The target is 4-oxalocrotonate tautomerase from an unclassified Limnohabitans.

Target sequence: MTLKLSAHAQLKDAQALSLALTQLSAQVLHKRADVTSVVFERIAANDWWVGGDTHEHIRVQLDIRITQGTNTEAEKAAFITQAFALLPEHLAAGQTMHATSYISVQELPATDWGYGGLTQQQRRVATVGL

Starting minibinder: NPIDEADLADLIGWLRNLRAKGKATPEERRIMKRILRAIRRQARRSGDEALAAFAADPAFEALLRQR

This is the structural model for those sequences.
Amino acid sequence: MTLKLSAHAQLKDAQALSLALTQLSAQVLHKRADVTSVVFERIAANDWWVGGDTHEHIRVQLDIRITQGTNTEAEKAAFITQAFALLPEHLAAGQTMHATSYISVQELPATDWGYGGLTQQQRRVATVGL
Amino acid sequence: NPIDEADLADLIGWLRNLRAKGKATPEERRIMKRILRAIRRQARRSGDEALAAFAADPAFEALLRQR
């Protein structure tokens, strides 16, 4: 996962948010927690624009990559809804997340991504003899 | 060798998605057979009753017998 944060967004506890997002992925998308990556990126005030609007609003953009064909449409929709509800709980007191914050679920063919130097397809072949 | 937990999650996710679709191509049925065999073997070796129950879902046998 990559979480982009607008310039003024402050997290109560970045480790707590990383854990919460990892647990959400495990509970809703059935992904293994110990290989779930969460990367935070702070975006400079002049690098984030929505409808010509300035960055005085608190915005986030969460992108998760998953292997194609391993989650249903209902599971992906549930992740988007629950991640959007969860993120404001981790903002510093007095901060409100703007509704134009995006959650995307990006599906990748098993041949086109992986970890540890192997594609997900190579891991399947090694595991079950495909 | 035991299946790595992350690789097991990938295989379970693939099966869950196929079950939810309710329809499988001949190629998907071949893949499903191999995955189910591997998961059932893992469940027996580890004594994982939840995994064994998941792999025993009659929906998978129904998919294997579709035309």

All structures and binding effects described here are computed predictions, not measurements.

## Step 1: E5A+N17S

Both mutations fall in the binder's first helix. Glu5 rests against target Arg32, while Asn17 hydrogen-bonds to the backbone of target Gly69 and lies along the loop from Gly69 to Asn71. What follows for predicted binding is severe impairment, so the starting design remains the parent. The variant cannot be placed reliably on the target, and this step alone cannot say which mutation is responsible.

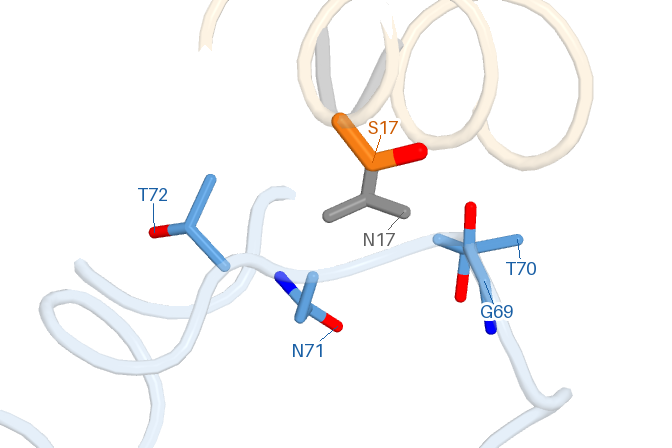
N17S laid onto the parent's pose, with the old side chain gray, the new one orange, and target Gly69, Thr70, Asn71 and Thr72 blue. Here and below, any dashes link polar atoms that lie close in one sampled model; the text follows the consensus of the predictions, so the two can differ.

## Step 2: N17S

Now the binder keeps Glu5 and changes only Asn17, its link to the target's Gly69 loop. For N17S, the model expects binding to fall sharply. Again no convincing complex emerges, so this mutation is enough to account for the previous loss. Serine can hydrogen-bond, but is probably too short to reach the backbone as the amide does.

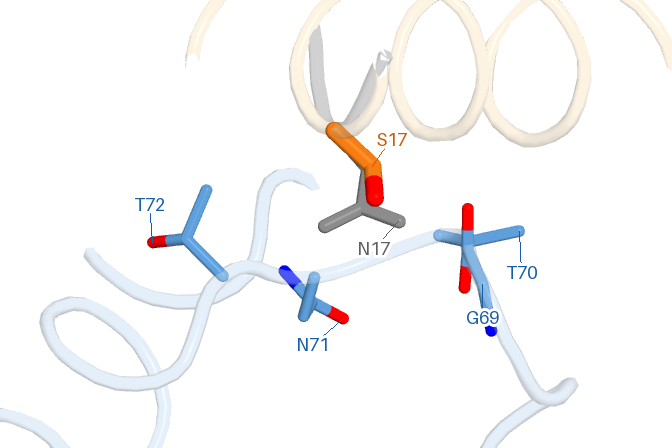
N17S overlaid on the parent's pose beside target Gly69 to Thr72.

## Step 3: R34E

Arg34, in the binder's second helix, hydrogen-bonds to the backbone of target Gly129 and leans on Leu130. It would seem that R34E leaves predicted affinity about where it was, and the parent stands. Glu34 keeps the Leu130 contact without the hydrogen bond, and binder Asp10 stops packing against target Arg124. Tolerance of a charge reversal suggests that covering Leu130 matters more here than positive charge.

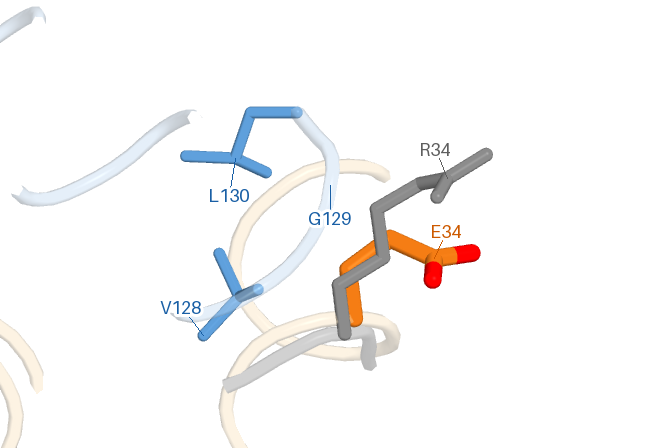
R34E next to target Val128, Gly129 and Leu130.

## Step 4: A9Y+R16G

Binder Ala9 only grazes target His30 and Arg32, whereas Arg16 packs against His30, hydrogen-bonds to it and forms a salt bridge with target Glu75. Changing both brings a large predicted impairment, with no dependable binding pose. Glycine removes the arginine's interactions and may loosen the first helix, although crowding by the tyrosine could also contribute.

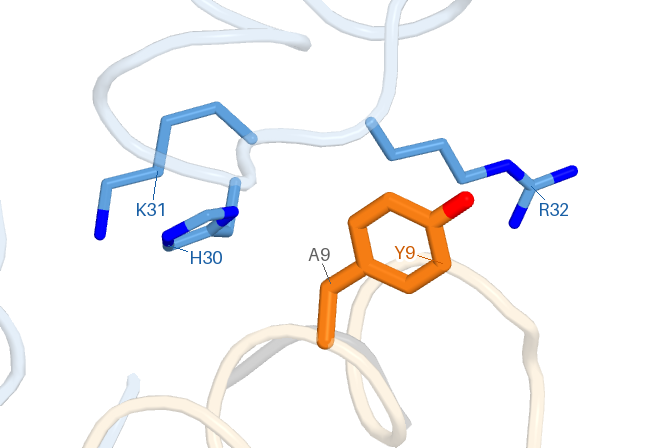
A9Y with target His30, Lys31 and Arg32.

## Step 5: N17Y

An aromatic ring replaces the binder amide that sits against target Gly69, Thr70 and Asn71. For N17Y, the model expects binding to drop steeply, and it finds no trustworthy arrangement of the two chains. With both a smaller and a larger side chain faring badly, the loop appears to need asparagine's particular reach and hydrogen-bonding geometry.

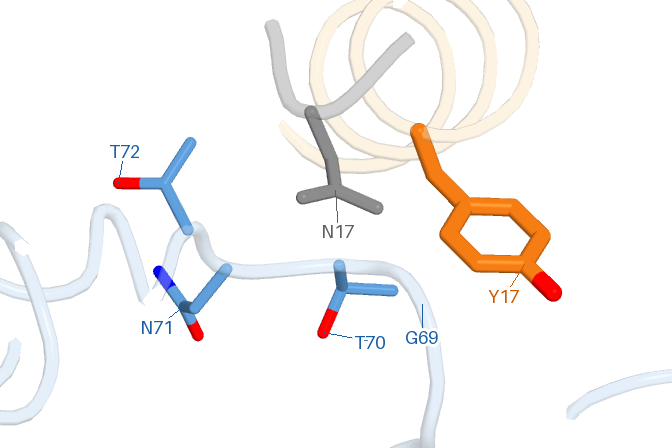
N17Y beside target Gly69, Thr70, Asn71 and Thr72.

## Step 6: W14Y

Trp14, in the binder's first helix, makes only glancing contact with target Gly69, Thr70 and Arg124. W14Y appears to leave modelled affinity essentially unchanged and is not kept. Tyr14 skims the same residues, while binder Arg34 picks up contact with target Val128. In this parent, either aromatic ring seems adequate at such a lightly engaged position.

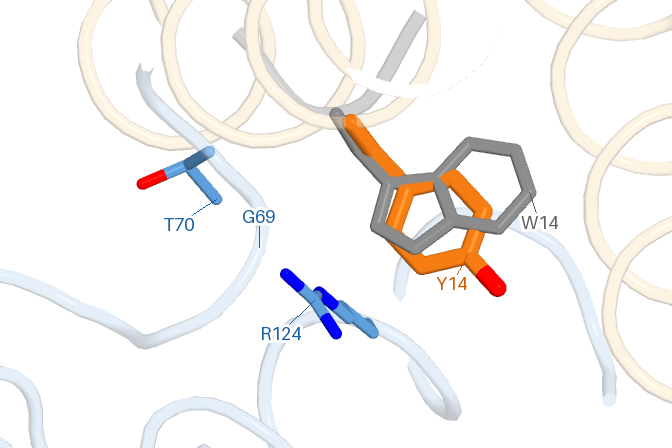
W14Y near target Gly69, Thr70 and Arg124.

## Step 7: R34G

The binder is changed by R34G, deleting the side chain that meets target Gly129 and Leu130. The predicted result is a major loss of binding, and the placement becomes uncertain. Since glutamate is tolerated, the likely cause is lost packing on Leu130, glycine's weakening of the helix, or both.

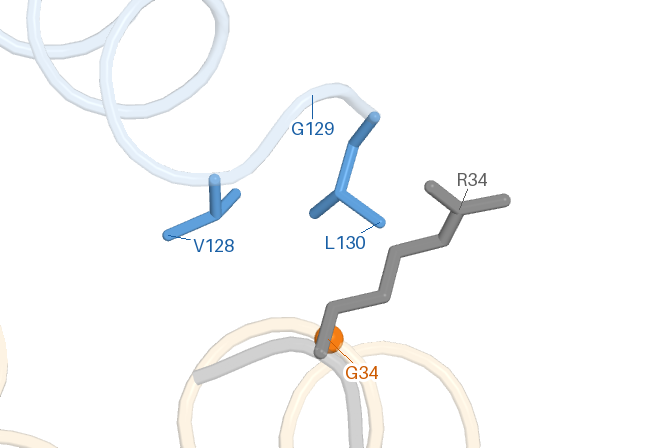
R34G with target Val128, Gly129 and Leu130.

## Step 8: I31M+R34H

Binder Ile31 and Arg34 sit a turn apart on the second helix, both against target Leu130, with the arginine also bonded to Gly129. For I31M+R34H, the model expects binding to rise, and this variant becomes the parent.

Met31 keeps the Leu130 contact, while His34 gives up the hydrogen bond and covers both Val128 and Leu130. The first helix's contacts shift too: binder Asp7 and Leu11 now meet target Thr127, and Trp14 settles against target Arg124. Asp7 loses its packing and salt bridge with target Arg123, and binder Asp10 its packing on Arg124. A closer fit around the target's C-terminal end may outweigh those losses, but this step cannot divide the credit between the mutations.

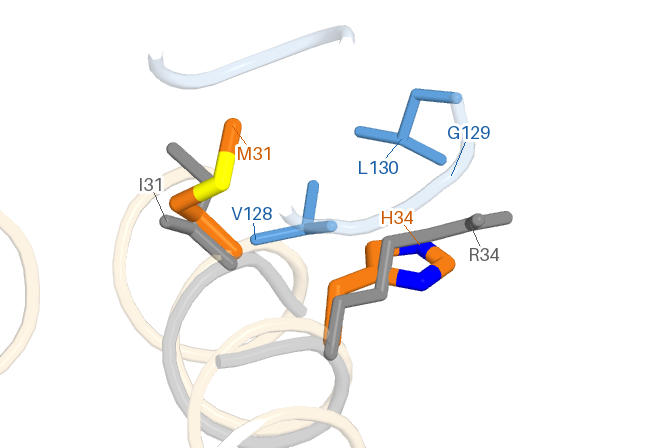
I31M+R34H beside target Val128, Gly129 and Leu130.

## Step 9: H34R

Binder His34, lying on target Val128 and Leu130, reverts to arginine while Met31 stays. It would seem that H34R leaves computed affinity lower, so histidine is retained. Arg34 touches the same target residues, so the contacts do not explain the difference. The reversion does show that histidine contributes in this background, perhaps because a compact ring is easier to hold in place than a long, flexible chain.

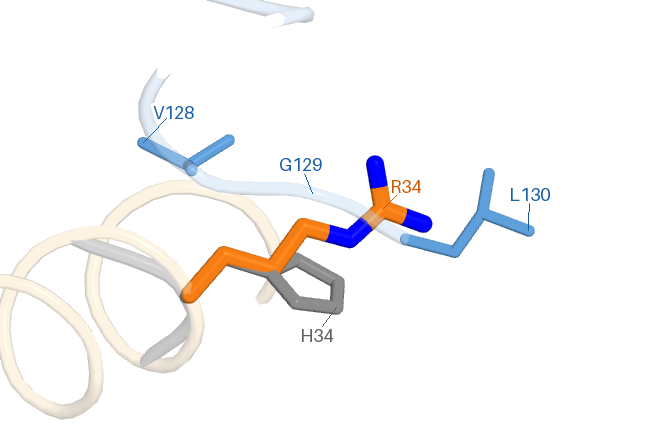
H34R against target Val128, Gly129 and Leu130.

## Step 10: D7H

This mutation replaces Asp7, which in the parent's first helix rests on target Thr127. What follows is a severe decline in predicted binding, with no well-defined complex. The ring may be too bulky, or the binder may miss a negative charge near target Arg123, even though the parent has no salt bridge to it.

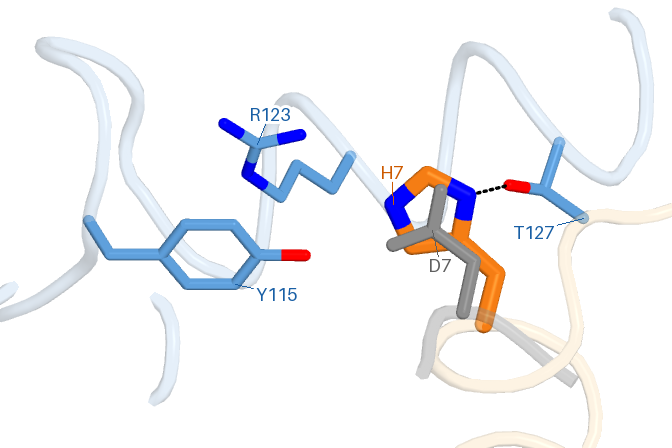
D7H with target Tyr115, Arg123 and Thr127.

## Step 11: E5P

Glu5 sits at the start of the binder's first helix, touching target Arg32. For E5P, the model expects binding to strengthen, and the mutation is carried forward. Pro5 touches Arg32 as well, so no new contact accounts for the gain. Proline is often comfortable in a helix's first turn, where its missing amide hydrogen costs little, and it may stiffen the backbone in a useful shape.

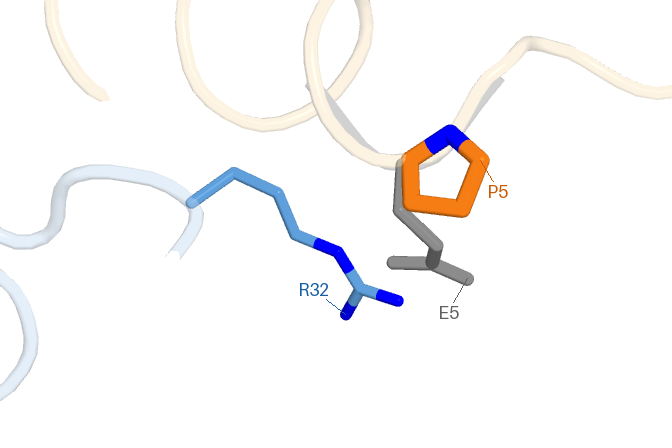
E5P next to target Arg32.

## Step 12: L11Q

Binder Leu11 presents a hydrophobic surface to target Thr127 and Val128. L11Q leaves predicted affinity far lower. Gln11 contacts target Arg124 instead, and the binder's N-terminal end rearranges: Ile3 moves from target Thr127 to Leu118, Pro5 and Ala6 lose target Arg32, and Asp7 forms a salt bridge with it. Leucine probably holds the helix in register through nonpolar packing that a polar amide cannot supply.

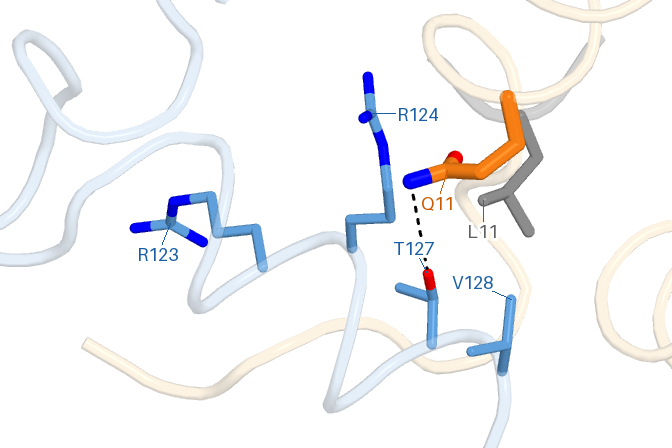
L11Q among target Arg123, Arg124, Thr127 and Val128.

## Step 13: W14Y

The binder is changed by W14Y again, this time in a parent whose Trp14 lies against target Arg124. What follows for predicted binding is enhancement, and the variant becomes the parent. Tyr14 keeps that contact, and binder Met31 now reaches Arg124 too, possibly because the smaller ring makes room. A mutation that is neutral in step 6 can thus help once its surroundings have changed.

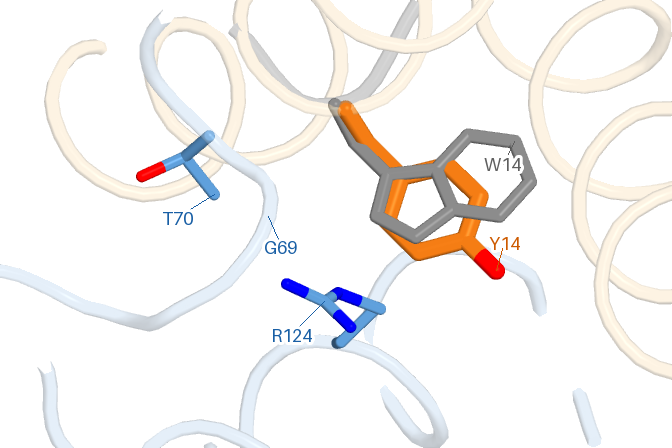
W14Y with target Gly69, Thr70 and Arg124.

## Step 14: D7T

Binder Asp7, still against target Thr127, becomes a small, neutral, branched residue. For D7T, the model expects binding to fall a long way. Thr7 keeps the contact, but binder Leu11 trades Thr127 for target Arg124. New contacts, a hydrogen bond from binder Asp4 to target Tyr115 and Met31 against target Leu130, do not compensate. Since threonine and histidine both fare badly, lost charge is a likelier common cause than bulk.

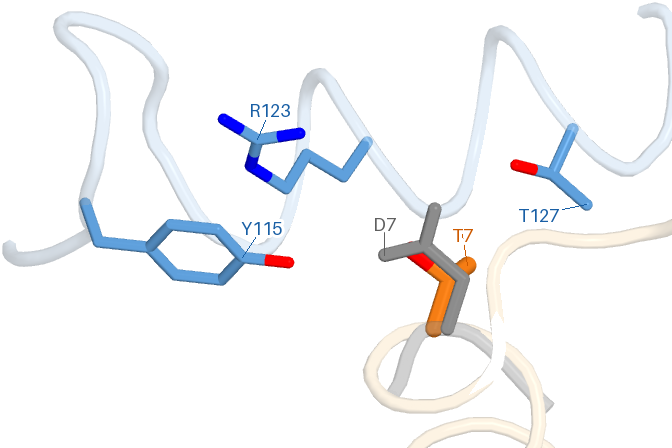
D7T near target Tyr115, Arg123 and Thr127.

## Step 15: G13E+R16E

Binder Gly13 just brushes target Gly69 and Thr70, while Arg16 engages target His30 and Glu75. It would seem that G13E+R16E leaves expected affinity much lower, and no credible pose remains. Glu16 would put a negative charge near Glu75, and Glu13 could crowd the loop. Neither is tested alone, though both variants lacking Arg16 suffer heavily.

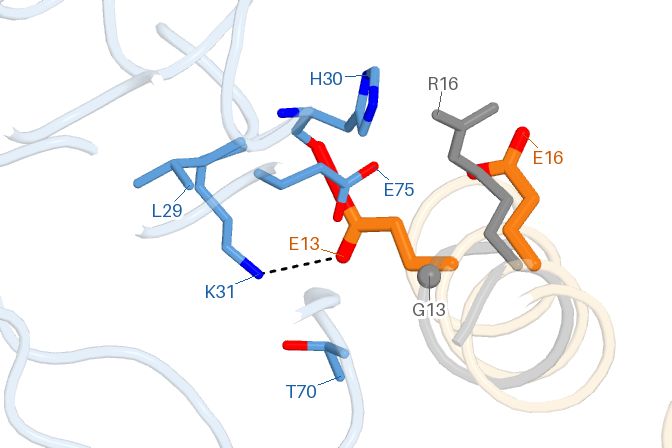
G13E+R16E with target Leu29, His30, Lys31, Thr70 and Glu75.

## Step 16: D7I+H34R

These mutations replace binder Asp7, on target Thr127, and His34, on target Val128 and Leu130. The computed consequence is a large impairment. Ile7 touches target Arg123 and Thr127, and Arg34 keeps histidine's partners, but binder Leu11 again slips from Thr127 to Arg124. The echo of D7T suggests that a β-branched residue at position 7 disturbs the helix's seating, although H34R, already unfavorable in step 9, may share the blame.

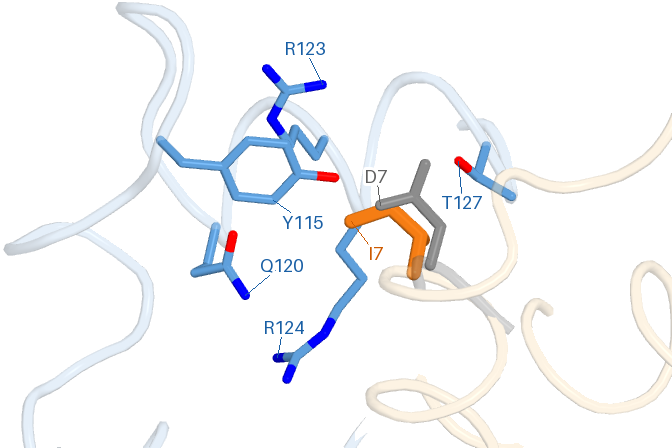
D7I among target Tyr115, Gln120, Arg123, Arg124 and Thr127.

## Step 17: M31S

Met31 reaches from the binder's second helix to target Arg124. For M31S, the model expects binding to weaken greatly. Ser31 makes no lasting contact with the target. Binder Asp7 exchanges target Thr127 for a salt bridge with Arg123, and Asp10 packs against Arg124, much as in the starting design. A sizeable nonpolar side chain at position 31 seems to support the fit of both helices.

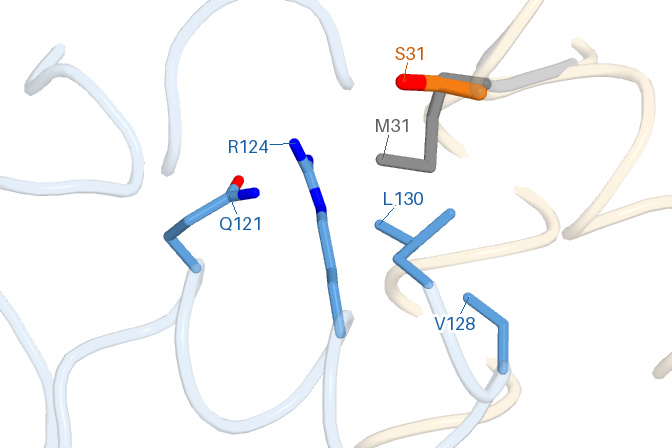
M31S with target Gln121, Arg124, Val128 and Leu130.

## Step 18: A9L+I35V

Both binder residues are peripheral, Ala9 scarcely reaching target His30 and Ile35 just skimming target Val128. A9L+I35V appears to leave predicted affinity lower, so the parent stands. Leu9 gains contact with target Arg32 and the new valine stays marginal, but binder Ala6 loses the target's Val35. Leucine may wedge this end of the helix away, or valine may weaken the binder's own packing; the two cannot be separated here.

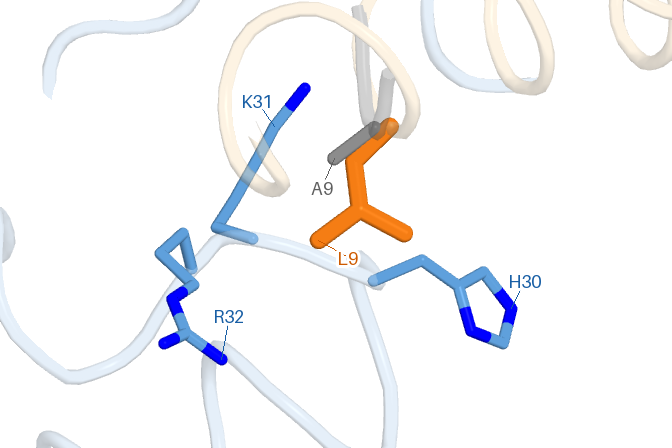
A9L beside target His30, Lys31 and Arg32.

## What the predictions favor

The best design is that of step 13, carrying E5P+W14Y+I31M+R34H. It is predicted to bind far better than the starting design, with a confidently modelled interface.

Final sequence: NPIDPADLADLIGYLRNLRAKGKATPEERRMMKHILRAIRRQARRSGDEALAAFAADPAFEALLRQR

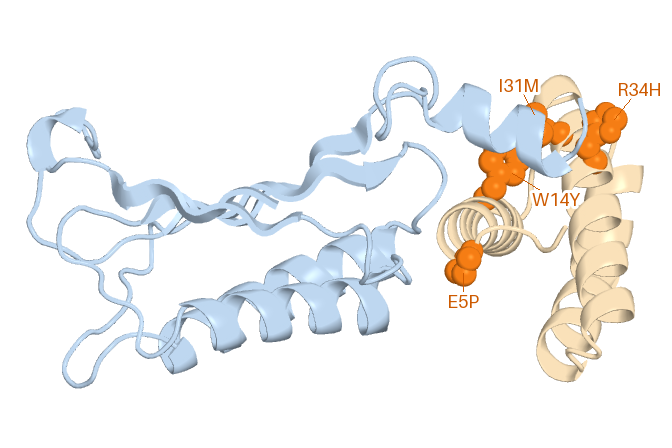
The final complex, with the target pale blue, the binder pale orange and the side chains that differ from the start as orange spheres.

On the binder's first helix, the predictions favor specific polar anchors. Asn17 bonds to the backbone of target Gly69, and neither serine nor tyrosine can replace it. Arg16 engages target His30 and Glu75, though the evidence for its importance comes from paired mutations. Aspartate is preferred at position 7, beside target Thr127, and Asp10, never varied, keeps a salt bridge with target Arg124.

Around the target's C-terminal end, they favor close packing: hydrophobic Leu11 on target Thr127 and Val128, aromatic Tyr14 and long, nonpolar Met31 on target Arg124, and the compact His34 ring over target Val128 and Leu130. Proline suits the start of the first helix, next to target Arg32.

The changes to avoid in the binder are a polar residue at 11, a very short side chain at 31 or 34, and replacement of Asp7 or Asn17. Removing Arg16, placing an acid at 13 and adding bulk at 9 also look unfavorable, with less certainty. An extra hydrogen bond or salt bridge is not expected to help when it comes at the cost of this packing.